Interviewer: The target is a PadR family DNA-binding transcriptional regulator from Bacillota: MKLKFKSGRHAPSFVLLMLAEEPAYGGLLLEKFEKRVPYNRMDSAATYRVLKELEKCGAIESYWDTPLSGRPKKWYRITAYGWDLLEEFKEDIYQSLRGLEFFLEMYRDIKKERREP

The starting binder is a nanobody, numbered sequentially along its chain: QVQLQESGGGLVQPGGSLRLSCAASGFTFSDYGMSWVRQAPGEGREWVSYINKNSNRIFYADSVKGRFTIARDNVKNTLYLLMDSLKSDDTAVYYCARHSRVSGSSSLSGIDIVWGQGTQVTVSS

Predicted starting complex, target first:
């Protein structure tokens, strides 16, 4: 059985972060992830699922922008609660980083004390 | 069991004041951001105000800014909404709402907002 690495475990954090920079619609978010996030694992399904969840909890809100000659687009923007949630996501990211650093340090220490076969 | 119970609603004349309370139980109240949300007859829910866990971030909808004050008491586990200069447009059921919080790896603790039962506010001449 092959291991699969799914969409990033911090997907809600990155979606909310992009919306804190400026409002966006789903397609724009996907473009931003692809062009700006190193090793991006966000796909369309994950992005829209996260948008639905963030809106359901009140962290973002949506509105329709209907241009004169185009189809309406559903835009999202961060809310007051969303800004507070983003701060909590930042703290969680720091804790996750600390854990990853521990893994790498322990791996290096094990390699020094044990010779690989 | 998580519970939110609102009180303090009633009938008031335009220009009057009311103080809503929301008693919280079954969870650590001081860990959560809280909102007031209202729903007029035949309308969708409208966010009114938000206060974070330690009261250092407070926000209001433009429609109530300057007239309503949100506050919380983390010792008594109670959320408040002080409503002044009430208008007929403020007539609605007012709900206390508990937001999600982060639970490791940027996961939300319970995706859904927890809602109270609501308290009716009626502003009529």
């Amino acid at each position: 059985m092959k291991l699969k690495f799914k969409s990033g475990r911090h997907a809600p954090s990155f979606v909310l972060l992009m919306l804190a920079e400026e409002p966006a619609y789903g397609g724009l978010l996907l473009e931003k992830f692809e062009k700006r996030v190193p090793y991006n694992r966000m796909d369309s399904a994950a992005t829209y699922r996260v948008l639905k969840e963030l809106e359901k909890c009140g962290a973002i809100e949506s509105y329709w922008d209907t241009p004169l000659s185009g189809r309406p687009k559903k835009w999202y923007r961060i809310t007051a609660y969303g800004w507070d949630l983003l701060e909590e996501f930042k703290e969680d990211i720091y804790q996750s980083l600390r854990g990853l650093e521990f893994f790498l340090e322990m791996y290096r220490d094990i390699k020094k004390e044990r010779r690989e076969p | 069991q998580v519970q939110l119970q609102e009180s303090g609603g009633g009938l008031v004349q335009p220009g009057g004041s009311l103080r809503l309370s929301c008693a919280a139980s079954g969870f650590t109240f001081s860990d959560y951001g809280m909102s007031w949300v209202r729903q007029a007859p035949g309308e969708g829910r409208e966010w009114v105000s938000y206060i974070n866990k330690n009261s250092n971030r407070i926000f209001y909808a433009d429609s109530v800014k300057g007239r309503f004050t949100i506050a919380r008491d983390n010792v008594k586990n109670t959320l408040y909404l002080l409503m002044d200069s009430l208008k007929s447009d403020d007539t609605a059921v007012y709900y206390c709402a508990r937001h999600s919080r982060v639970s490791g790896s940027s996961s939300l603790s319970g995706i859904d907002i927890v809602w109270g039962q609501g308290t009716q506010v009626t502003v009529s001449s």

Where does it sit?

Designer: On a mostly helical surface. Its CDR2 loop meets target Ala80, Tyr81 and Asp84, while CDR3 reaches from target Glu53, Lys56 and Cys57 across to Leu85, Glu88, Phe89 and Asp92. Every structure and change in binding here is computed, not measured.

Interviewer: Binder Asn52 hydrogen-bonds to target Asp84, and binder Arg101 grazes target Tyr81 and Glu88. Is N52V+R101H likely to reinforce the interaction?

Designer: No, it likely undermines it. No reliable pose emerges, so losing the Asp84 bond is only a possible cause.

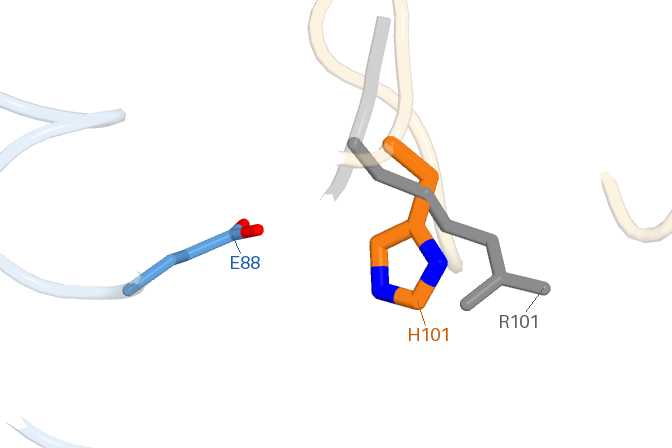
R101H near target Glu88, overlaid on the earlier pose, with the old side chain gray, the new orange and the target blue. These views use one predicted model apiece and draw its polar contacts as dashes; the text goes by what most predictions agree on, which may be fewer bonds.

Interviewer: Binder Ser100 bonds to target Tyr81 through its backbone. In which direction does N52Y+S100N, which also replaces that Asp84 partner, push binding?

Designer: Downward, in the prediction. The placement is uncertain, but both variants remove Asn52, hinting that its small amide suits Asp84.

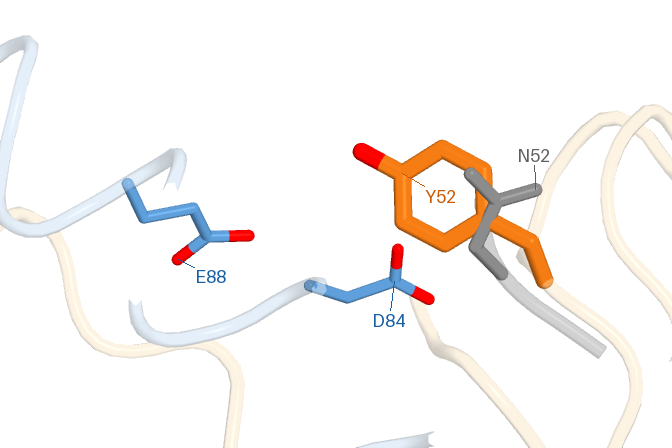
N52Y with target Asp84 and Glu88.

Interviewer: What does R101K alone, at the fringe of target Tyr81 and Glu88, do to affinity?

Designer: Nothing meaningful; predicted affinity holds steady. Keeping the positive charge may suffice, though the pose is unsettled. The starting design stays.

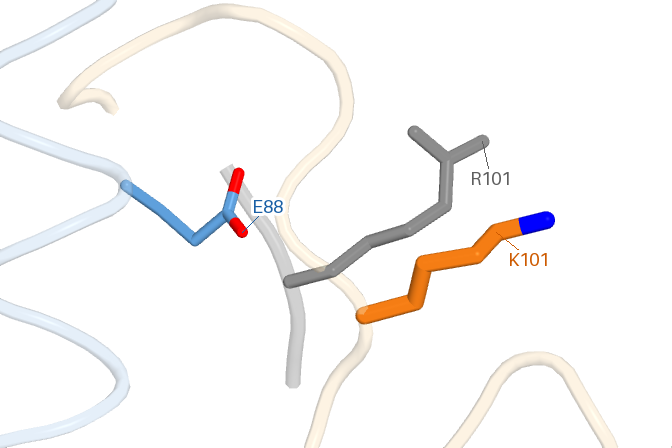
R101K with target Glu88.

Interviewer: Binder Val102 rests against target Leu85, Glu88 and Phe89, and binder Ile113 against target Cys57. Is V102I+I113P likely to strengthen the interaction?

Designer: Yes, likely so, and this becomes the best design so far. Ile102 keeps those neighbours and adds a backbone hydrogen bond to Glu88, while Pro113 stays on Cys57. Binder Ser106 loses its Phe89 contact and a bond to target Asp92. Fuller packing or a stiffer loop could explain the gain, but neither mutation is isolated.

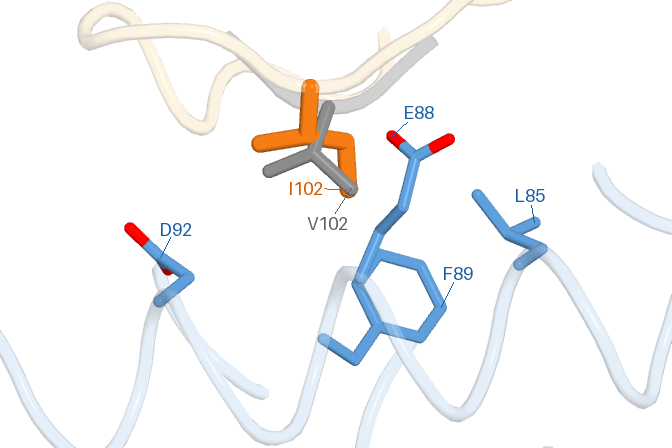
V102I with target Leu85, Glu88, Phe89 and Asp92.

Interviewer: Binder Ser100 now only brushes target Tyr81 and Glu88, while Ile102 holds the patch around target Phe89. Which way does S100F+I102P push binding?

Designer: Downward, as modelled, with no dependable pose. Proline may distort the backbone that bonds to Glu88, or phenylalanine may be too bulky.

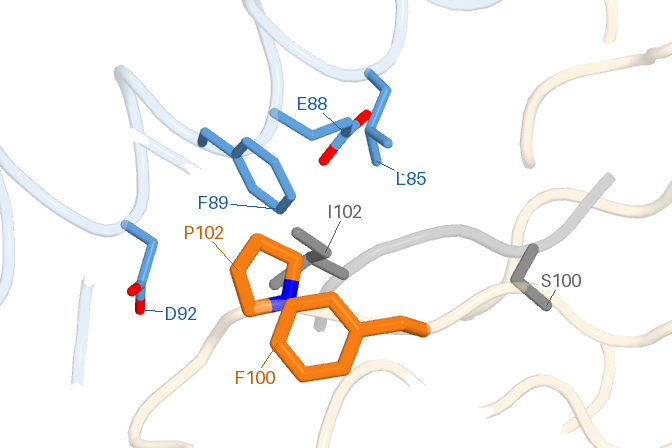
I102P and S100F with target Leu85, Glu88, Phe89 and Asp92.

Interviewer: Binder Ile111 lies against target Cys57. What does I111L do to affinity?

Designer: It raises predicted affinity and is carried forward. Leu111 touches both Cys57 and target Leu85, and binder Leu108 gains target Val50. Branching farther from the backbone may fit better, even though binder Ile102 leaves Leu85 and binder Asp112 nears the like-charged target Glu53.

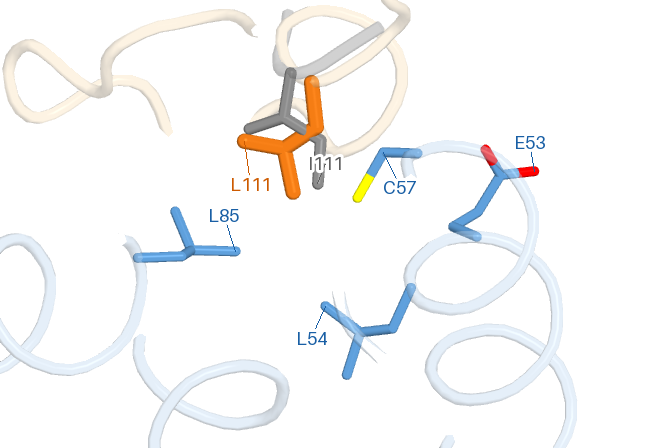
I111L with target Glu53, Leu54, Cys57 and Leu85.

Interviewer: Binder Tyr50 covers target Ala80, Tyr81 and Asp84, hydrogen-bonding to the last, and binder Ser100 again has its backbone bond to Tyr81. Is Y50K+S100Y likely to reinforce the interaction?

Designer: No, it likely undermines it severely, and the binder's position is uncertain. Lysine could complement Asp84's charge but probably cannot replace the ring's broad contact. The bulky Tyr100 may also contribute.

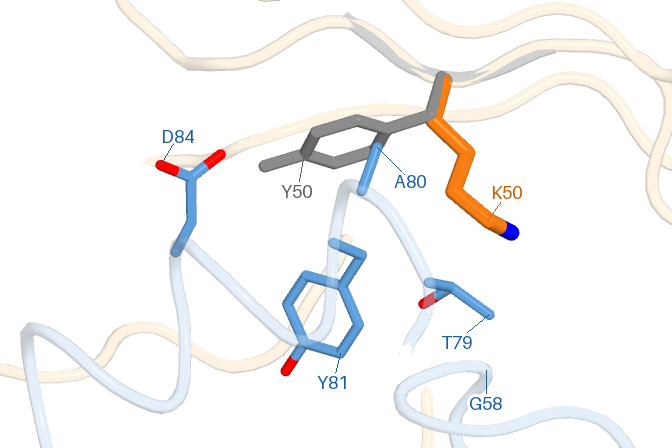
Y50K overlaid on the earlier pose, with target Gly58, Thr79, Ala80, Tyr81 and Asp84.

Interviewer: Binder Ile102 now contacts target Glu88, Phe89 and Asp92. In which direction does I102E push binding?

Designer: Sharply downward, in the prediction. Glu102 keeps those neighbours but loses the backbone bond to Glu88 and puts negative charge beside Asp92. Repulsion is a probable cause.

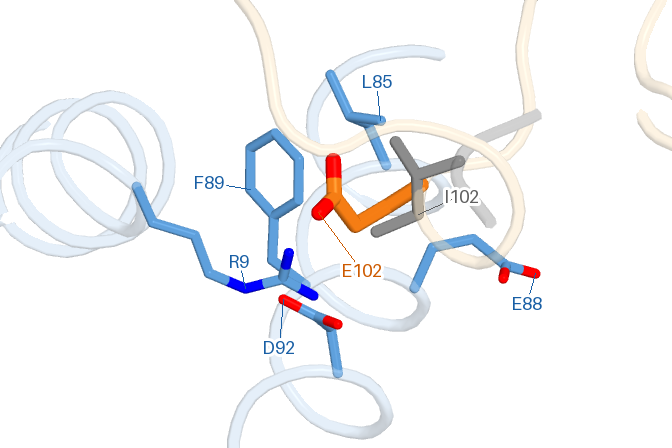
I102E with target Arg9, Leu85, Glu88, Phe89 and Asp92.

Interviewer: Binder His99 bonds to the backbone of target Cys57 and leans on target Tyr81. Binder Leu108 meets target Pro12, Val50 and Glu53. What does H99V+L108N do to affinity?

Designer: It lowers predicted affinity greatly, leaving no trustworthy pose. Valine's side chain cannot hydrogen-bond, and polar asparagine is a poor match for proline and valine, so either mutation could be responsible.

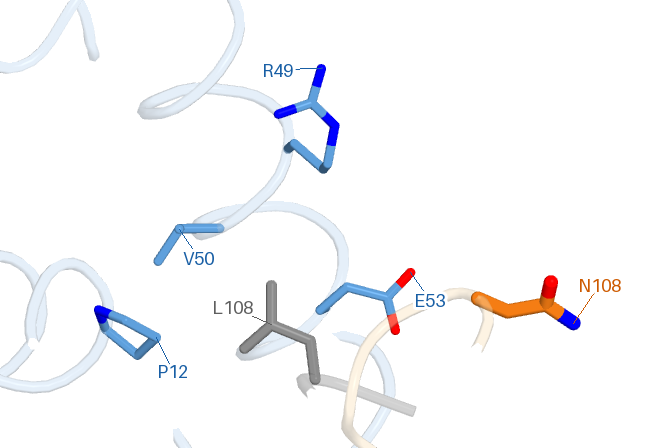
L108N overlaid on the earlier pose, with target Pro12, Arg49, Val50 and Glu53.

Interviewer: Binder Gly33, in CDR1, has no lasting contact, while binder Asp112 forms a salt bridge with target Lys56, close to target Glu53. Is G33H+D112E likely to reinforce the interaction?

Designer: Yes, it likely does, giving the new best design so far. His33 rests on target Asp84 and hydrogen-bonds to target Glu88, while Glu112 keeps both charged neighbours. Elsewhere in the binder, Asn52 regains its Asp84 bond, Arg101 forms a salt bridge with Glu88, and Ile102 returns to target Leu85. Histidine may fill an empty space, but the longer glutamate could matter too.

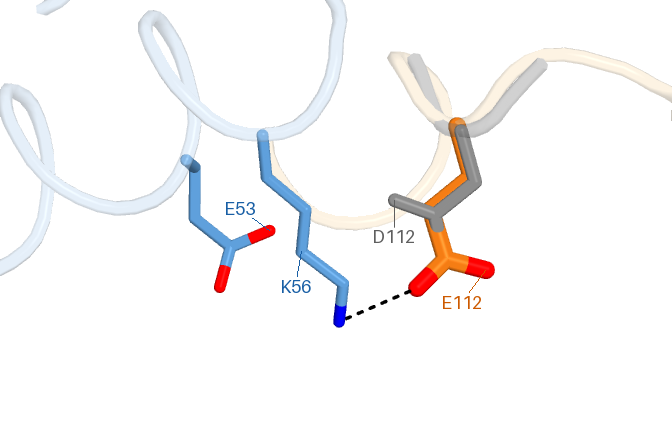
D112E with target Glu53 and Lys56.

Interviewer: Binder Ser100 is back to skimming target Tyr81 and Glu88. Which way does S100N alone push binding?

Designer: Nowhere; predicted binding stays put, and serine is kept. Asn100 is just as peripheral, though binder Ile102 slips off target Leu85. This suggests N52Y is the costlier half of the earlier pair, although the surrounding design differs.

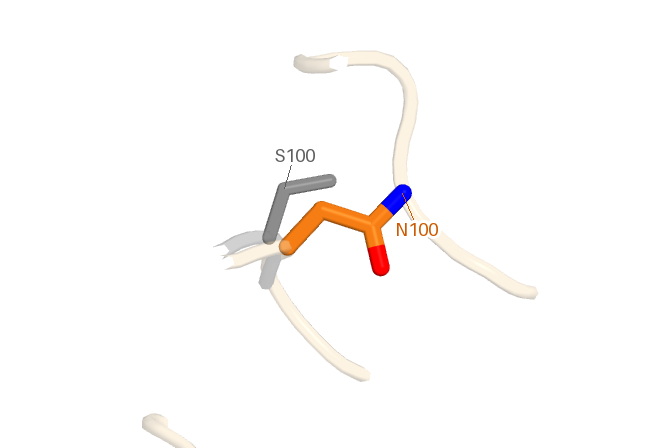
S100N, with no target residue close enough to draw.

Interviewer: Binder Ile102 touches target Leu85, Glu88, Phe89 and Asp92, and binder Pro113 touches target Cys57. What does I102T+P113I do to affinity?

Designer: It is expected to lower it. Ile113 still meets Cys57. Thr102 keeps the backbone bond to Glu88 but nestles only against Phe89. The smaller, more polar side chain probably covers the patch less well, though losing proline's rigidity may also count.

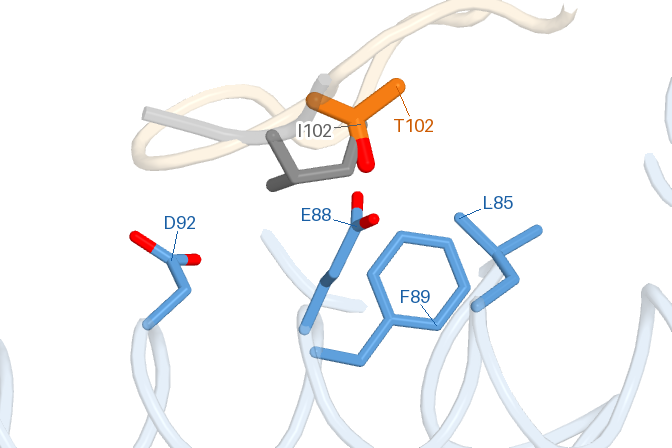
I102T with target Leu85, Glu88, Phe89 and Asp92.

Interviewer: Returning to binder Ser100, at the edge of target Tyr81 and Glu88, is S100H likely to strengthen the interaction?

Designer: No, it likely leaves it as is, so serine stays. His100 hardly reaches those residues either. Binder Arg101, Gly104 and Leu108 lose contacts with target Glu88, Arg9 and Pro12, respectively, so the contacts don't fully explain the steady result.

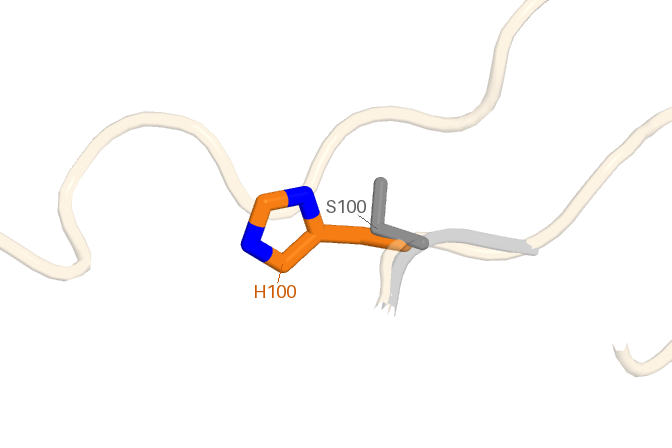
S100H, with no target residue near enough to show.

Interviewer: Binder Tyr50 still sits on target Ala80, Tyr81 and Asp84, and binder Leu111 on target Cys57 and Leu85. In which direction does Y50W+L111Y push binding?

Designer: Steeply downward, as computed, with no settled pose. Both side chains grow and may crowd the interface, and tryptophan lacks the hydroxyl that can bond to Asp84. Their effects can't be separated.

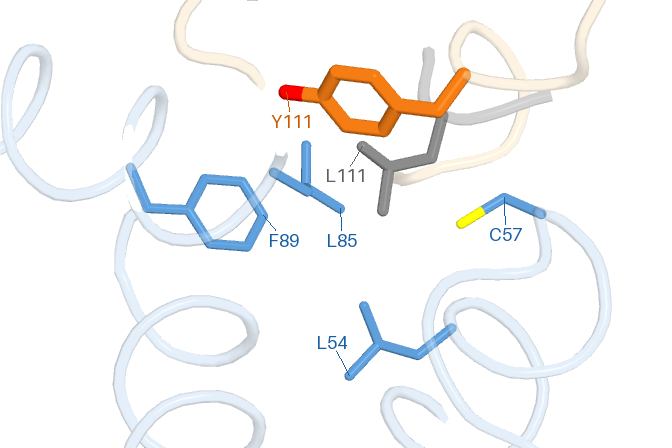
L111Y with target Leu54, Cys57, Leu85 and Phe89.

Interviewer: Binder His33 contacts target Asp84 and Glu88, and binder Gly104 bonds through its backbone to target Arg9. What does H33K+G104W do to affinity?

Designer: It lowers predicted affinity considerably. Lys33 touches target Tyr81 and Asp84 and forms a salt bridge with Glu88, and Trp104 keeps the Arg9 bond. However, binder Asn52 leaves Asp84, and binder Arg101 loses its bridge to Glu88. Lysine may displace those partners, or tryptophan may strain a loop that needs glycine's flexibility.

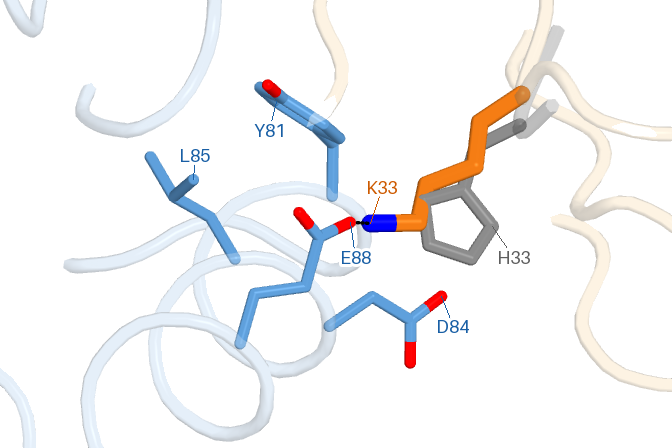
H33K with target Tyr81, Asp84, Leu85 and Glu88.

Interviewer: Which design is best overall?

Designer: The one carrying G33H+V102I+I111L+D112E+I113P, predicted to bind far better than the start: QVQLQESGGGLVQPGGSLRLSCAASGFTFSDYHMSWVRQAPGEGREWVSYINKNSNRIFYADSVKGRFTIARDNVKNTLYLLMDSLKSDDTAVYYCARHSRISGSSSLSGLEPVWGQGTQVTVSS

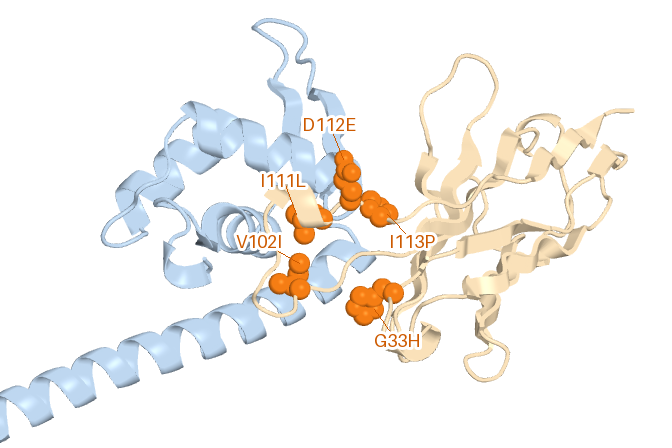
The final complex, with the target pale blue, the binder pale orange and the side chains that differ from the start as orange spheres.

Interviewer: What does this target want from a binder?

Designer: The predictions favor hydrogen-bonding or positive partners around target Asp84 and Glu88, supplied by binder His33, Tyr50, Asn52, Arg57 and Arg101. They also favor medium-sized hydrophobic side chains in CDR3: Ile102 on target Leu85 and Phe89, Leu108 on target Pro12 and Val50, and Leu111 on target Cys57 and Leu85. Binder His99 and Pro113 also meet Cys57, and binder Glu112 pairs with target Lys56. Only I111L shows a predicted gain in isolation.

Binder position 100 tolerates serine, asparagine or histidine. The clearest thing to avoid is negative charge at 102. Less certainly, since those mutations come in pairs, the predictions disfavor replacing His33, Tyr50, Asn52 or His99, putting proline at 102, making 102 or 108 polar, and placing large aromatic rings at 104 or 111.